# Side-chain recognition in a minibinder for Aste57867_18108

The target is the Aste57867_18108 protein from Aphanomyces.

Target sequence: MPPTAPTAAASKKTIEESFRGESTRRAYNTYQKQFEAFLQAHKGGIAPEAAGTEDCTDFFHDLYTRGKKARTIDLAKSALVALFNSKSIKPNPAQDAIARQYIVGLQKFNKKNNID

Starting binder sequence: SEEEEKEEKKRKLIKQAKKIIKDAEKLLKKMIEKLENGSGDFKDEIEDFEVDKVFFLKDYDKAGIESEELKELMKLMDALAAQIEVVEKLNAQ

The predicted pose of the binder on its target:
């Protein structure tokens, strides 16, 4: 299409995508700032550019010990992916298989413990 | 059937949205009370609201459901988010 975007469906989807973008950006900024604070407090103040996969999973674990839910920590991972992408860091430490495995493991652990 | 699944997803989404709204209203009330009586720290509660809203929107998009009730609930979530932001700024001075 350049056909006119379908009226209600396209308008609804466009509005939802704009609204979702705003909410996601706010959440990403929150966890990016928390990651930087974590590096300052627990990793000798290294810059995000110098952070590796272990720094990411240590941060995720810190969120877990502070009571954050698995979905929240998965969102934090996405925020770190965006952070490293914005700095053109390759390979992306938050996209490493170890970082993904930590998130998967946390999600499975929560399901097993919530089954009652 | 597919229609029964959509109706069940709709019921779950409405329940999810209403819970988010109720929690946000309680949070806003507490923030306003603390603004009047002294400052408080609401960072975790605000984070939880923002995260819950993000995942609600993802779930809503995946469900592919047309619902005017859900649209109105989404507008209310956005209004509450704006009010929480204003009170947070006032509390921070």
């Amino acid at each position: 299409m350049p056909p006119t975007a379908p009226t209600a469906a396209a308008s609804k989807k466009t509005i939802e995508e704009s609204f979702r973008g705003e909410s996601t950006r706010r959440a990403y900024n929150t966890y990016q700032k928390q990651f930087e604070a974590f590096l300052q407090a627990h990793k000798g103040g290294i810059a995000p550019e110098a952070a590796g996969t272990e720094d990411c999973t240590d941060f995720f674990h810190d969120l877990y010990t502070r009571g954050k839910k698995a979905r929240t920590i998965d969102l934090a991972k996405s925020a770190l992916v965006a952070l490293f992408n914005s700095k053109s860091i390759k390979p992306n430490p938050a996209q490493d298989a170890i970082a993904r495995q930590y998130i998967v493991g946390l999600q499975k652990f929560n399901k097993k413990n919530n089954i009652d | 059937s597919e229609e029964e699944e959509k109706e069940e997803k709709k019921r779950k989404l409405i329940k999810q949205a209403k819970k988010i709204i109720k929690d946000a209203e309680k949070l806003l009330k507490k923030m306003i009370e603390k603004l009047e009586n002294g400052s408080g720290d609401f960072k975790d509660e605000i984070e939880d609201f923002e995260v819950d809203k993000v995942f609600f929107l993802k779930d809503y998009d995946k469900a592919g459901i047309e619902s005017e009730e859900l649209k109105e609930l989404m507008k209310l979530m956005d209004a509450l988010a704006a009010q929480i932001e204003v009170v947070e700024k006032l509390n921070a001075q």

All structures here are computed, and every verdict on binding is a prediction drawn from a modelled interface, not a measurement.

## 1. D44F and E50M

With D44F and E50M in its second helix, the binder is predicted to bind about as well as before. F44 trades a salt bridge with target K68 for simple contact. E50 only grazes target R26, whereas M50 lies against target A27, T30 and Y31. Added packing may offset the lost charge pair. The starting design remains the current lead.

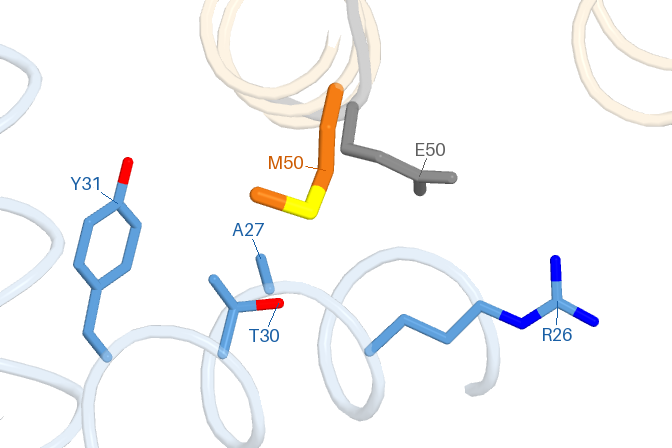
E50M beside target A27, T30 and Y31, with the old side chain gray, the new one orange and target residues blue. The close-ups each come from a single predicted structure, whose polar contacts are dashed; only those that persist from model to model count as bonds in the text.

## 2. V54Q and E85K

Pairing V54Q in helix 2 with E85K in helix 3 makes predicted binding worse. In the current lead, V54 rests against target S23 and E85 skims target R26. A lysine could repel that arginine, but the variant cannot be placed reliably on the target, so the cause is uncertain.

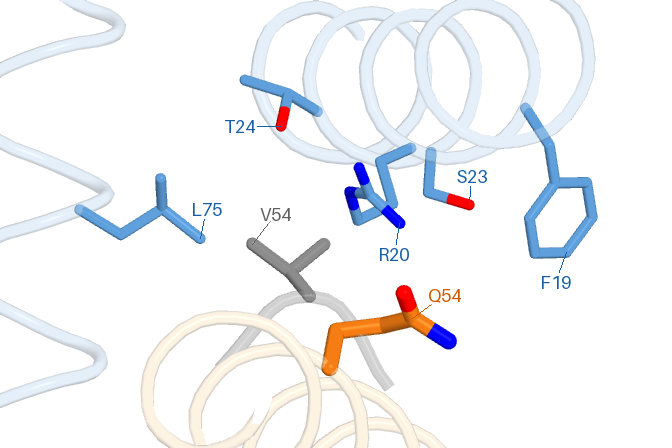
V54Q near target S23, T24 and L75.

## 3. E47G, F55Y and E68D

The variant carrying E47G, F55Y and E68D is predicted to bind far better and becomes the current lead. In helix 2, G47 gives up a hydrogen bond to target Q34 and a salt bridge to target K68, which pairs with binder D48 instead. Y55 keeps the ring's contacts with target R71 and L75 and adds a hydrogen bond to that arginine's backbone. Position 68 in binder helix 3 makes no lasting contact either way. Reduced crowding and the new hydroxyl may both help, though neither is tested alone.

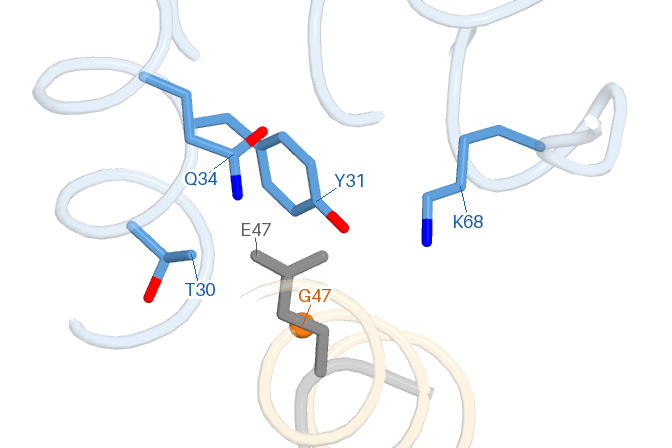
E47G facing target T30, Y31, Q34 and K68.

## 4. Y55D, D61N and E85Q

Together, Y55D, D61N and E85Q give far worse predicted binding. D55 forms a salt bridge with target R71 but loses the backbone hydrogen bond and the contact with target L75. The neutral amides at 61 and 85 forfeit salt bridges to target R20 and R26, respectively, although Q85 hydrogen-bonds to the latter. The new charge pair apparently cannot repay these losses.

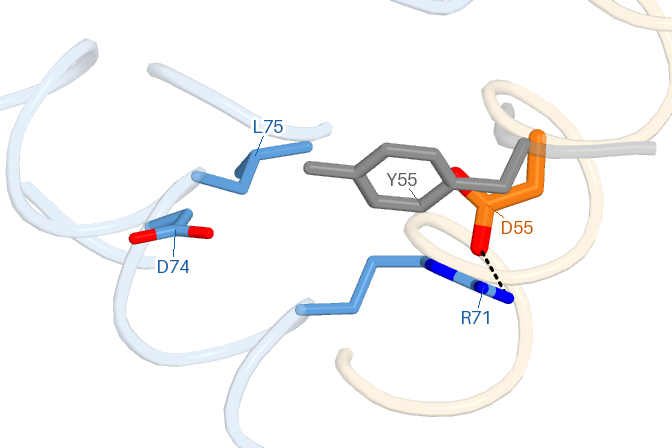
Y55D beside target R71, D74 and L75.

## 5. E50D and D52E

Exchanging acids in helix 2 through E50D and D52E yields a variant predicted to bind worse. D50 and E52 gain salt bridges to target R26 and K69, respectively. However, the shorter D50 lacks the hydrogen bond to target T30, binder V51 leaves target Y31, and binder K53 approaches the like charge of target R26. Side-chain length seems to matter even when charge is conserved.

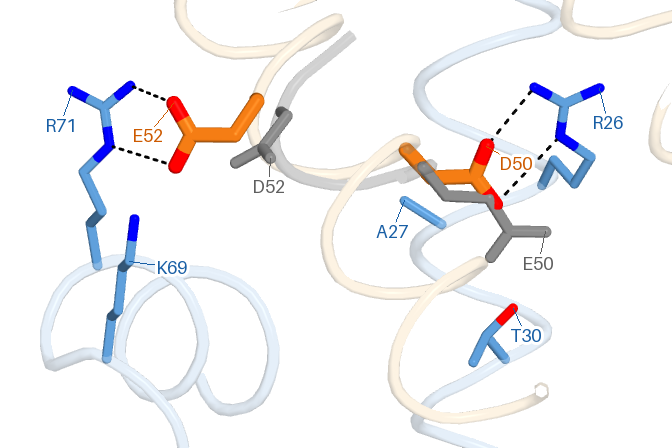
E50D and D52E with target R26, T30, K69 and R71.

## 6. D44E, K53R and E85A

Predicted binding is far worse after D44E, K53R and E85A. E44 preserves salt bridges to target R66 and K68, but loses a backbone hydrogen bond and close packing with the lysine. R53 no longer hydrogen-bonds to target S23, and A85 cannot form a charge pair with target R26. Any of these losses could contribute.

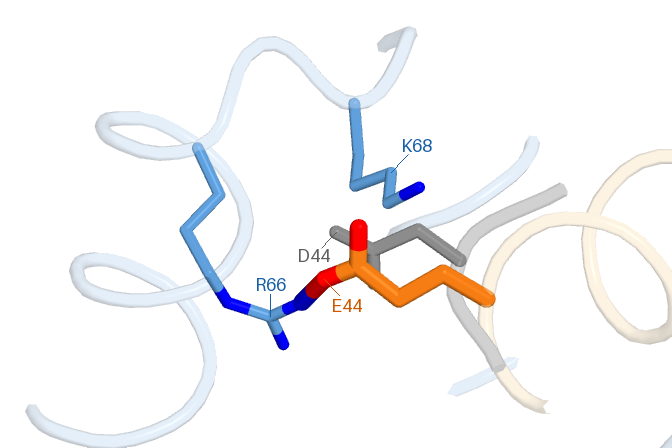
D44E next to target R66 and K68.

## 7. D44E and L57Q

D44E returns alongside L57Q, also in helix 2, and the variant is predicted to bind far worse. In the current lead, D44 engages target R66 and K68 while L57 leans on target R20. No dependable arrangement emerges for the new complex, so contacts cannot explain the result.

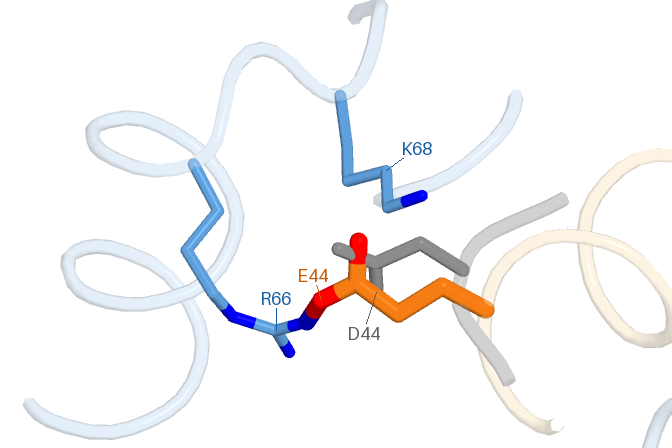
D44E shown with target R66 and K68.

## 8. E50Q and K53V

With E50Q and K53V, the design is predicted to bind far better and takes over as the current lead. Q50 retains the contacts with target R26 and A27 and the hydrogen bond to target T30. V53 exchanges a hydrogen bond to target S23 for nonpolar contact with target F19.

Helix 3 also engages: binder M74 meets target F19, while binder D78 forms a salt bridge with target R26 and binder A81 settles against that arginine. Better burial of the aromatic ring is a plausible reason, but the credit belongs to the pair.

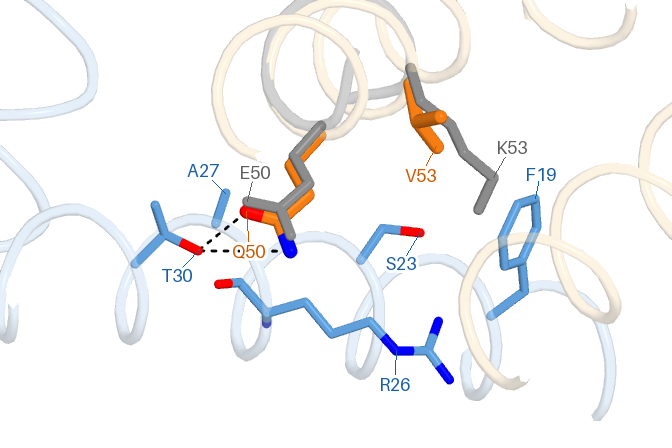
E50Q and K53V among target F19, S23, R26 and T30.

## 9. D44K and E85L

Introducing D44K and E85L leaves predicted binding far worse. D44's salt bridges to target R66 and K68 give way to a lysine beside the positive arginine. L85 still touches target R26 but lacks E85's bridges to target R25 and R26. Both substitutions remove acids facing basic patches, which probably accounts for the decline.

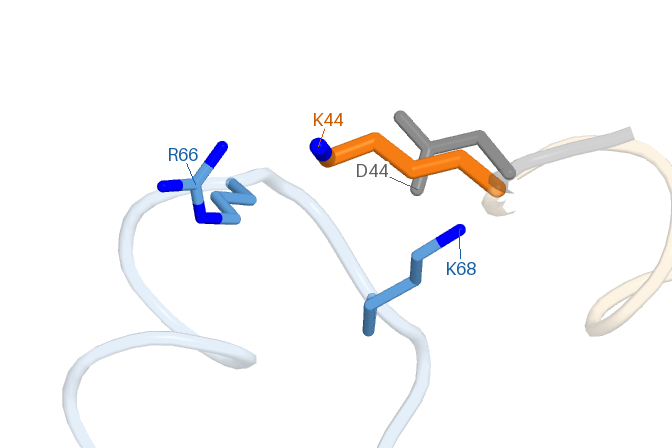
D44K opposite target R66 and K68.

## 10. V51Q, M74Q and E85F

The combination of V51Q, M74Q and E85F is predicted to bind far worse. It puts polar amides where V51 meets target Y31 and T72 and where M74 meets target E16 and F19, and removes the acid facing target R25 and R26. Poorer nonpolar and charge matching is only a guess, because the modelled placement is unreliable.

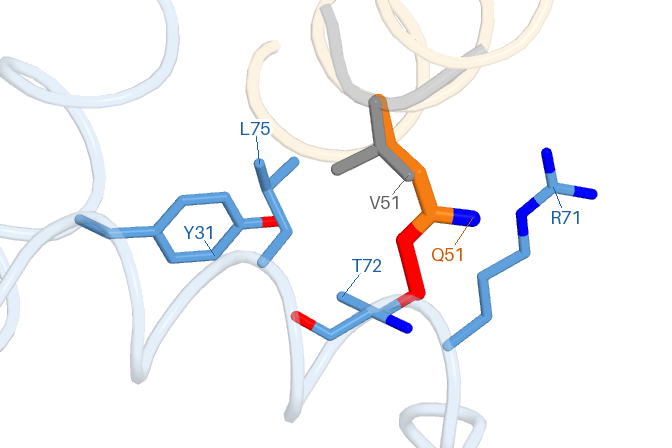
V51Q near target Y31, T72 and L75.

## 11. Q50W, V51K and A82Q

Q50W, V51K and A82Q together worsen predicted binding. W50 keeps the glutamine's contacts, and position 82 in helix 3 remains marginal. K51 touches target T72 and L75 but leaves target Y31, a ring that may prefer a nonpolar neighbour. Binder D78 and A81 also disengage from target R26. Gains elsewhere, including a salt bridge from binder D59 to target R71, appear insufficient.

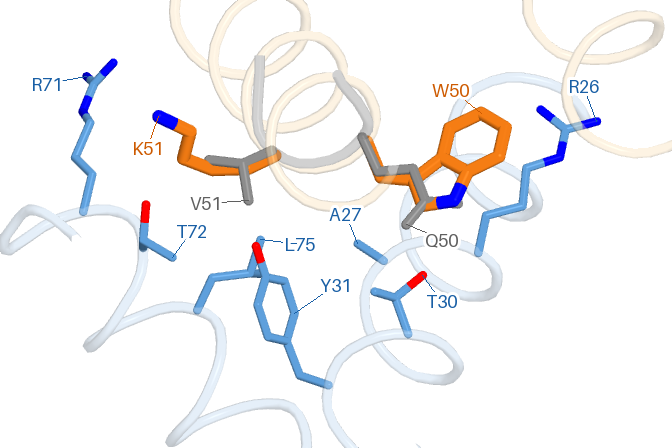
V51K and Q50W with target R26, T30, Y31 and T72.

## 12. Y55D and M77F

A variant bearing Y55D and M77F is predicted to bind far worse. D55 again pairs with target R71 at the expense of tyrosine's packing and backbone hydrogen bond. In helix 3, the rigid F77 loses the contact that flexible methionine makes with target F19, and binder E85 parts from target R25. Lost packing at either substituted site could be responsible.

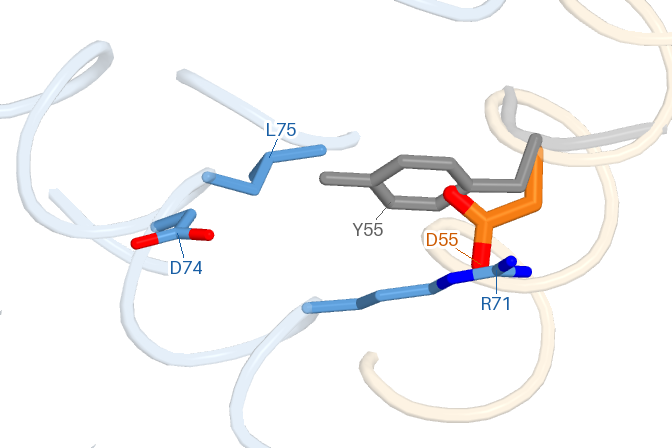
Y55D alongside target R71, D74 and L75.

## 13. K43E and K71V

After K43E and K71V, the design is predicted to bind better, and both substitutions pass into the current lead. In helix 2, E43 makes fuller contact with target Q34. In helix 3, V71 replaces a positive charge near target K12 with a nonpolar group nestled against target K12 and I15.

Binder D68 now forms a salt bridge with target K12, while binder Y60 and K75 reach target E16 and I15, respectively. Relief of repulsion may let this region close up.

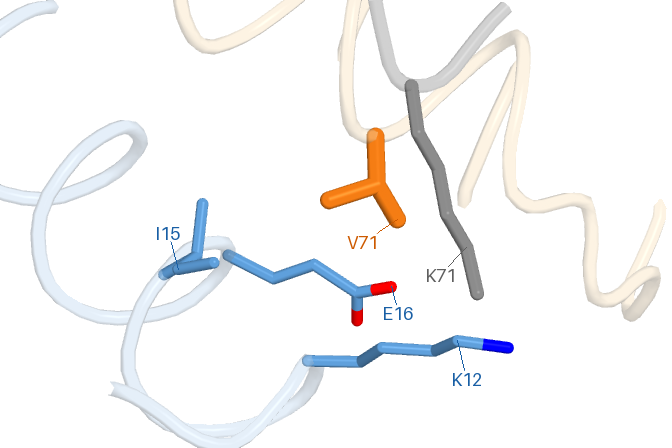
K71V beside target K12, I15 and E16.

## 14. D78N and E85F

D78N and E85F, both in helix 3, lead to worse predicted binding. N78 stays against target F19 but offers target R26 a hydrogen bond in place of a salt bridge. F85 loses the bridges to target R25 and R26 and finds no stable partner. These arginines appear to prefer acids.

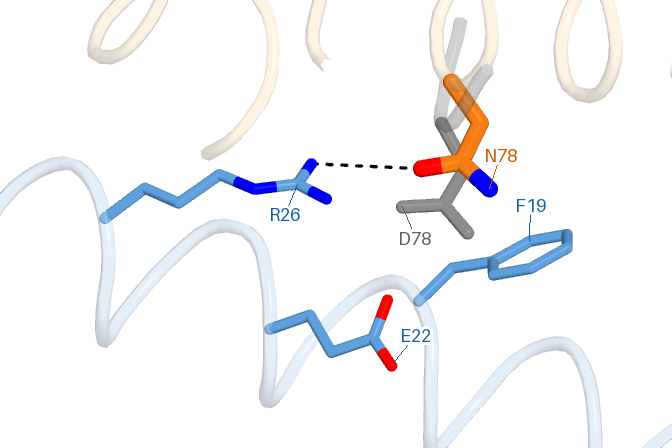
D78N among target F19, E22 and R26.

## 15. V54A and M74F

With V54A and M74F, the variant is predicted to bind far worse. The smaller A54 loses contact with target S23 and only brushes target L75. F74 keeps methionine's partners, target E16 and F19. A gap at 54 or an awkward ring at 74 is possible, but the contacts hardly explain so large a drop.

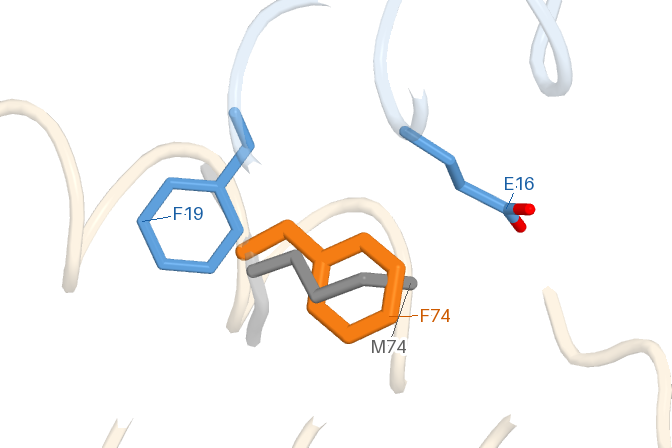
M74F next to target E16 and F19.

## 16. E43Q, Y60F and A82V

E43Q, Y60F and A82V leave predicted binding essentially unchanged, and the current lead stands. Q43 loosens its contact with target Q34, and V82, like alanine, scarcely reaches target R26. F60 loses the hydrogen bond to target E16 but still lies against it, suggesting that this hydroxyl is dispensable.

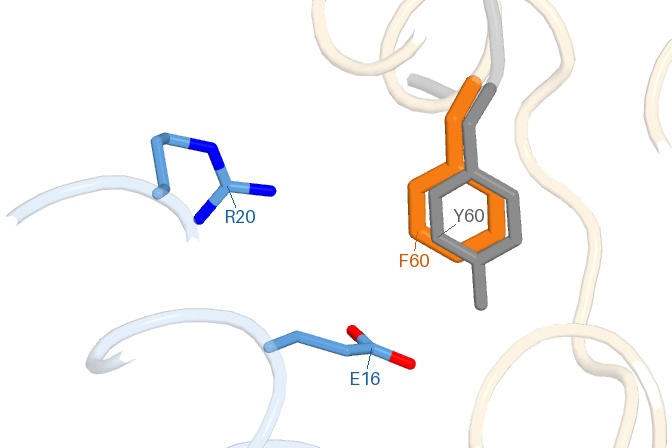
Y60F near target E16 and R20.

## 17. D48A, V54N and D68E

The variant with D48A, V54N and D68E is predicted to bind about equally well and is not carried forward. A48 loses the salt bridge to target K68, while binder E68 maintains the one to target K12. N54 contacts target S23 and L75 and hydrogen-bonds to the serine's backbone. Gains and losses may cancel, and position 54 evidently can accommodate a compact polar group.

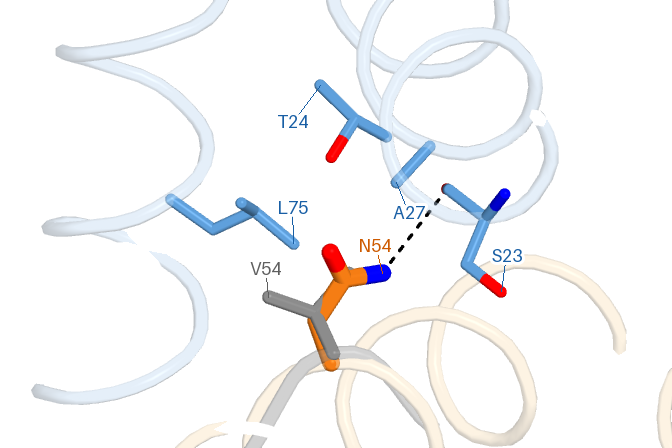
V54N with target S23, T24, A27 and L75.

## 18. D52N, V71A and M77N

Combining D52N, V71A and M77N makes predicted binding far worse. N52 loses a salt bridge to target R71, and A71 no longer reaches target K12 and I15. N77 stays against target F19 and adds hydrogen bonds to target S23 and R26. Binder E66 and L70 take over from binder D68 and Y60 at target K12 and E16, suggesting a shift to a less favorable fit.

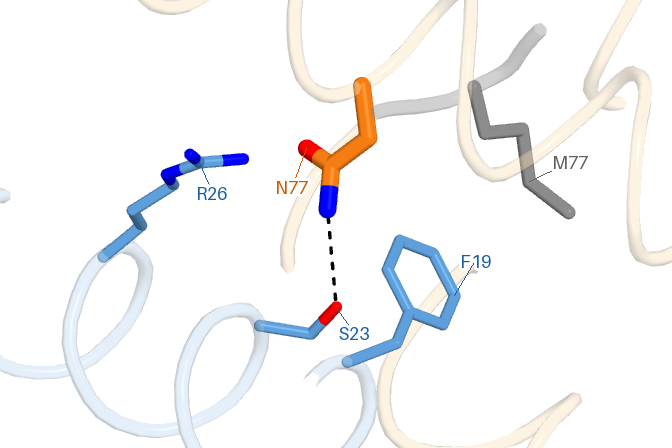
M77N near target F19, S23 and R26, with the old binder overlaid on the new pose.

## 19. G47M and A82Y

G47M and A82Y produce a variant predicted to bind worse. M47 reaches target Y31, Q34, K68 and T72, where glycine makes little contact. Y82 meets target P2 instead of skimming target R26. The added contacts do not explain the decline, although crowding at 47 would be consistent with variant 3.

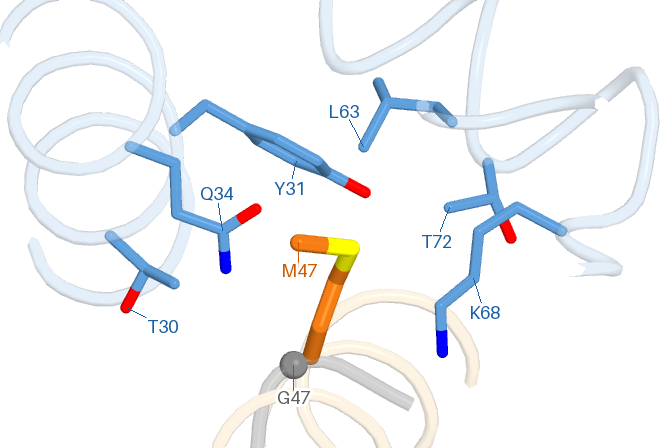
G47M among target Y31, Q34, K68 and T72.

## What the target wants from a binder

The best design is variant 13, predicted to bind far better than the start. It carries K43E, E47G, E50Q, K53V, F55Y, E68D and K71V.

Final binder sequence: SEEEEKEEKKRKLIKQAKKIIKDAEKLLKKMIEKLENGSGDFEDEIGDFQVDVVYFLKDYDKAGIESDELVELMKLMDALAAQIEVVEKLNAQ

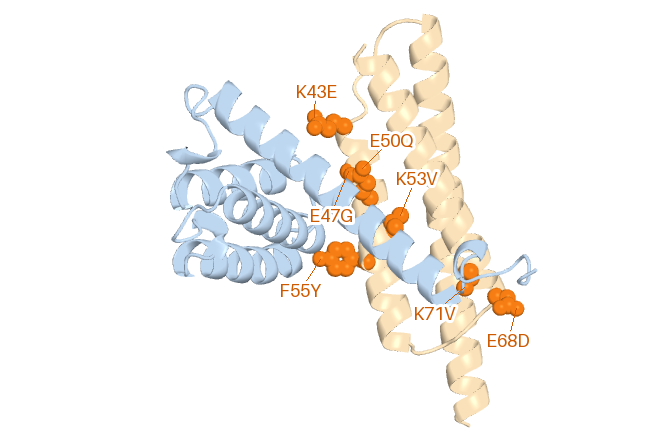
The final complex, with the target pale blue, the binder pale orange and side chains that differ from the start as orange spheres.

The predictions favor nonpolar side chains from helices 2 and 3 around target F19, supplied by binder V53, L57, M74 and M77. They also favor valine at 51 against target Y31 and at 71 against target K12 and I15. Binder Q50 and Y55 combine packing with hydrogen bonds, to target T30 and the backbone of target R71, while glycine leaves room at 47.

Around these contacts, the favored designs place acids opposite basic residues: binder D44 and D48 at the patch of target R66 and K68, binder D78 and E85 at that of target R25 and R26, and binder D52, D61 and D68 at target R71, R20 and K12, respectively.

The predictions discourage lysine beside positive target residues, removing the acids at 78 and 85, replacing the ring at 55 with aspartate, and shrinking 54 or 71 to alanine. Even lengthening D44 to glutamate accompanies poorer results. Because every variant combines substitutions, these preferences for individual positions remain inferences.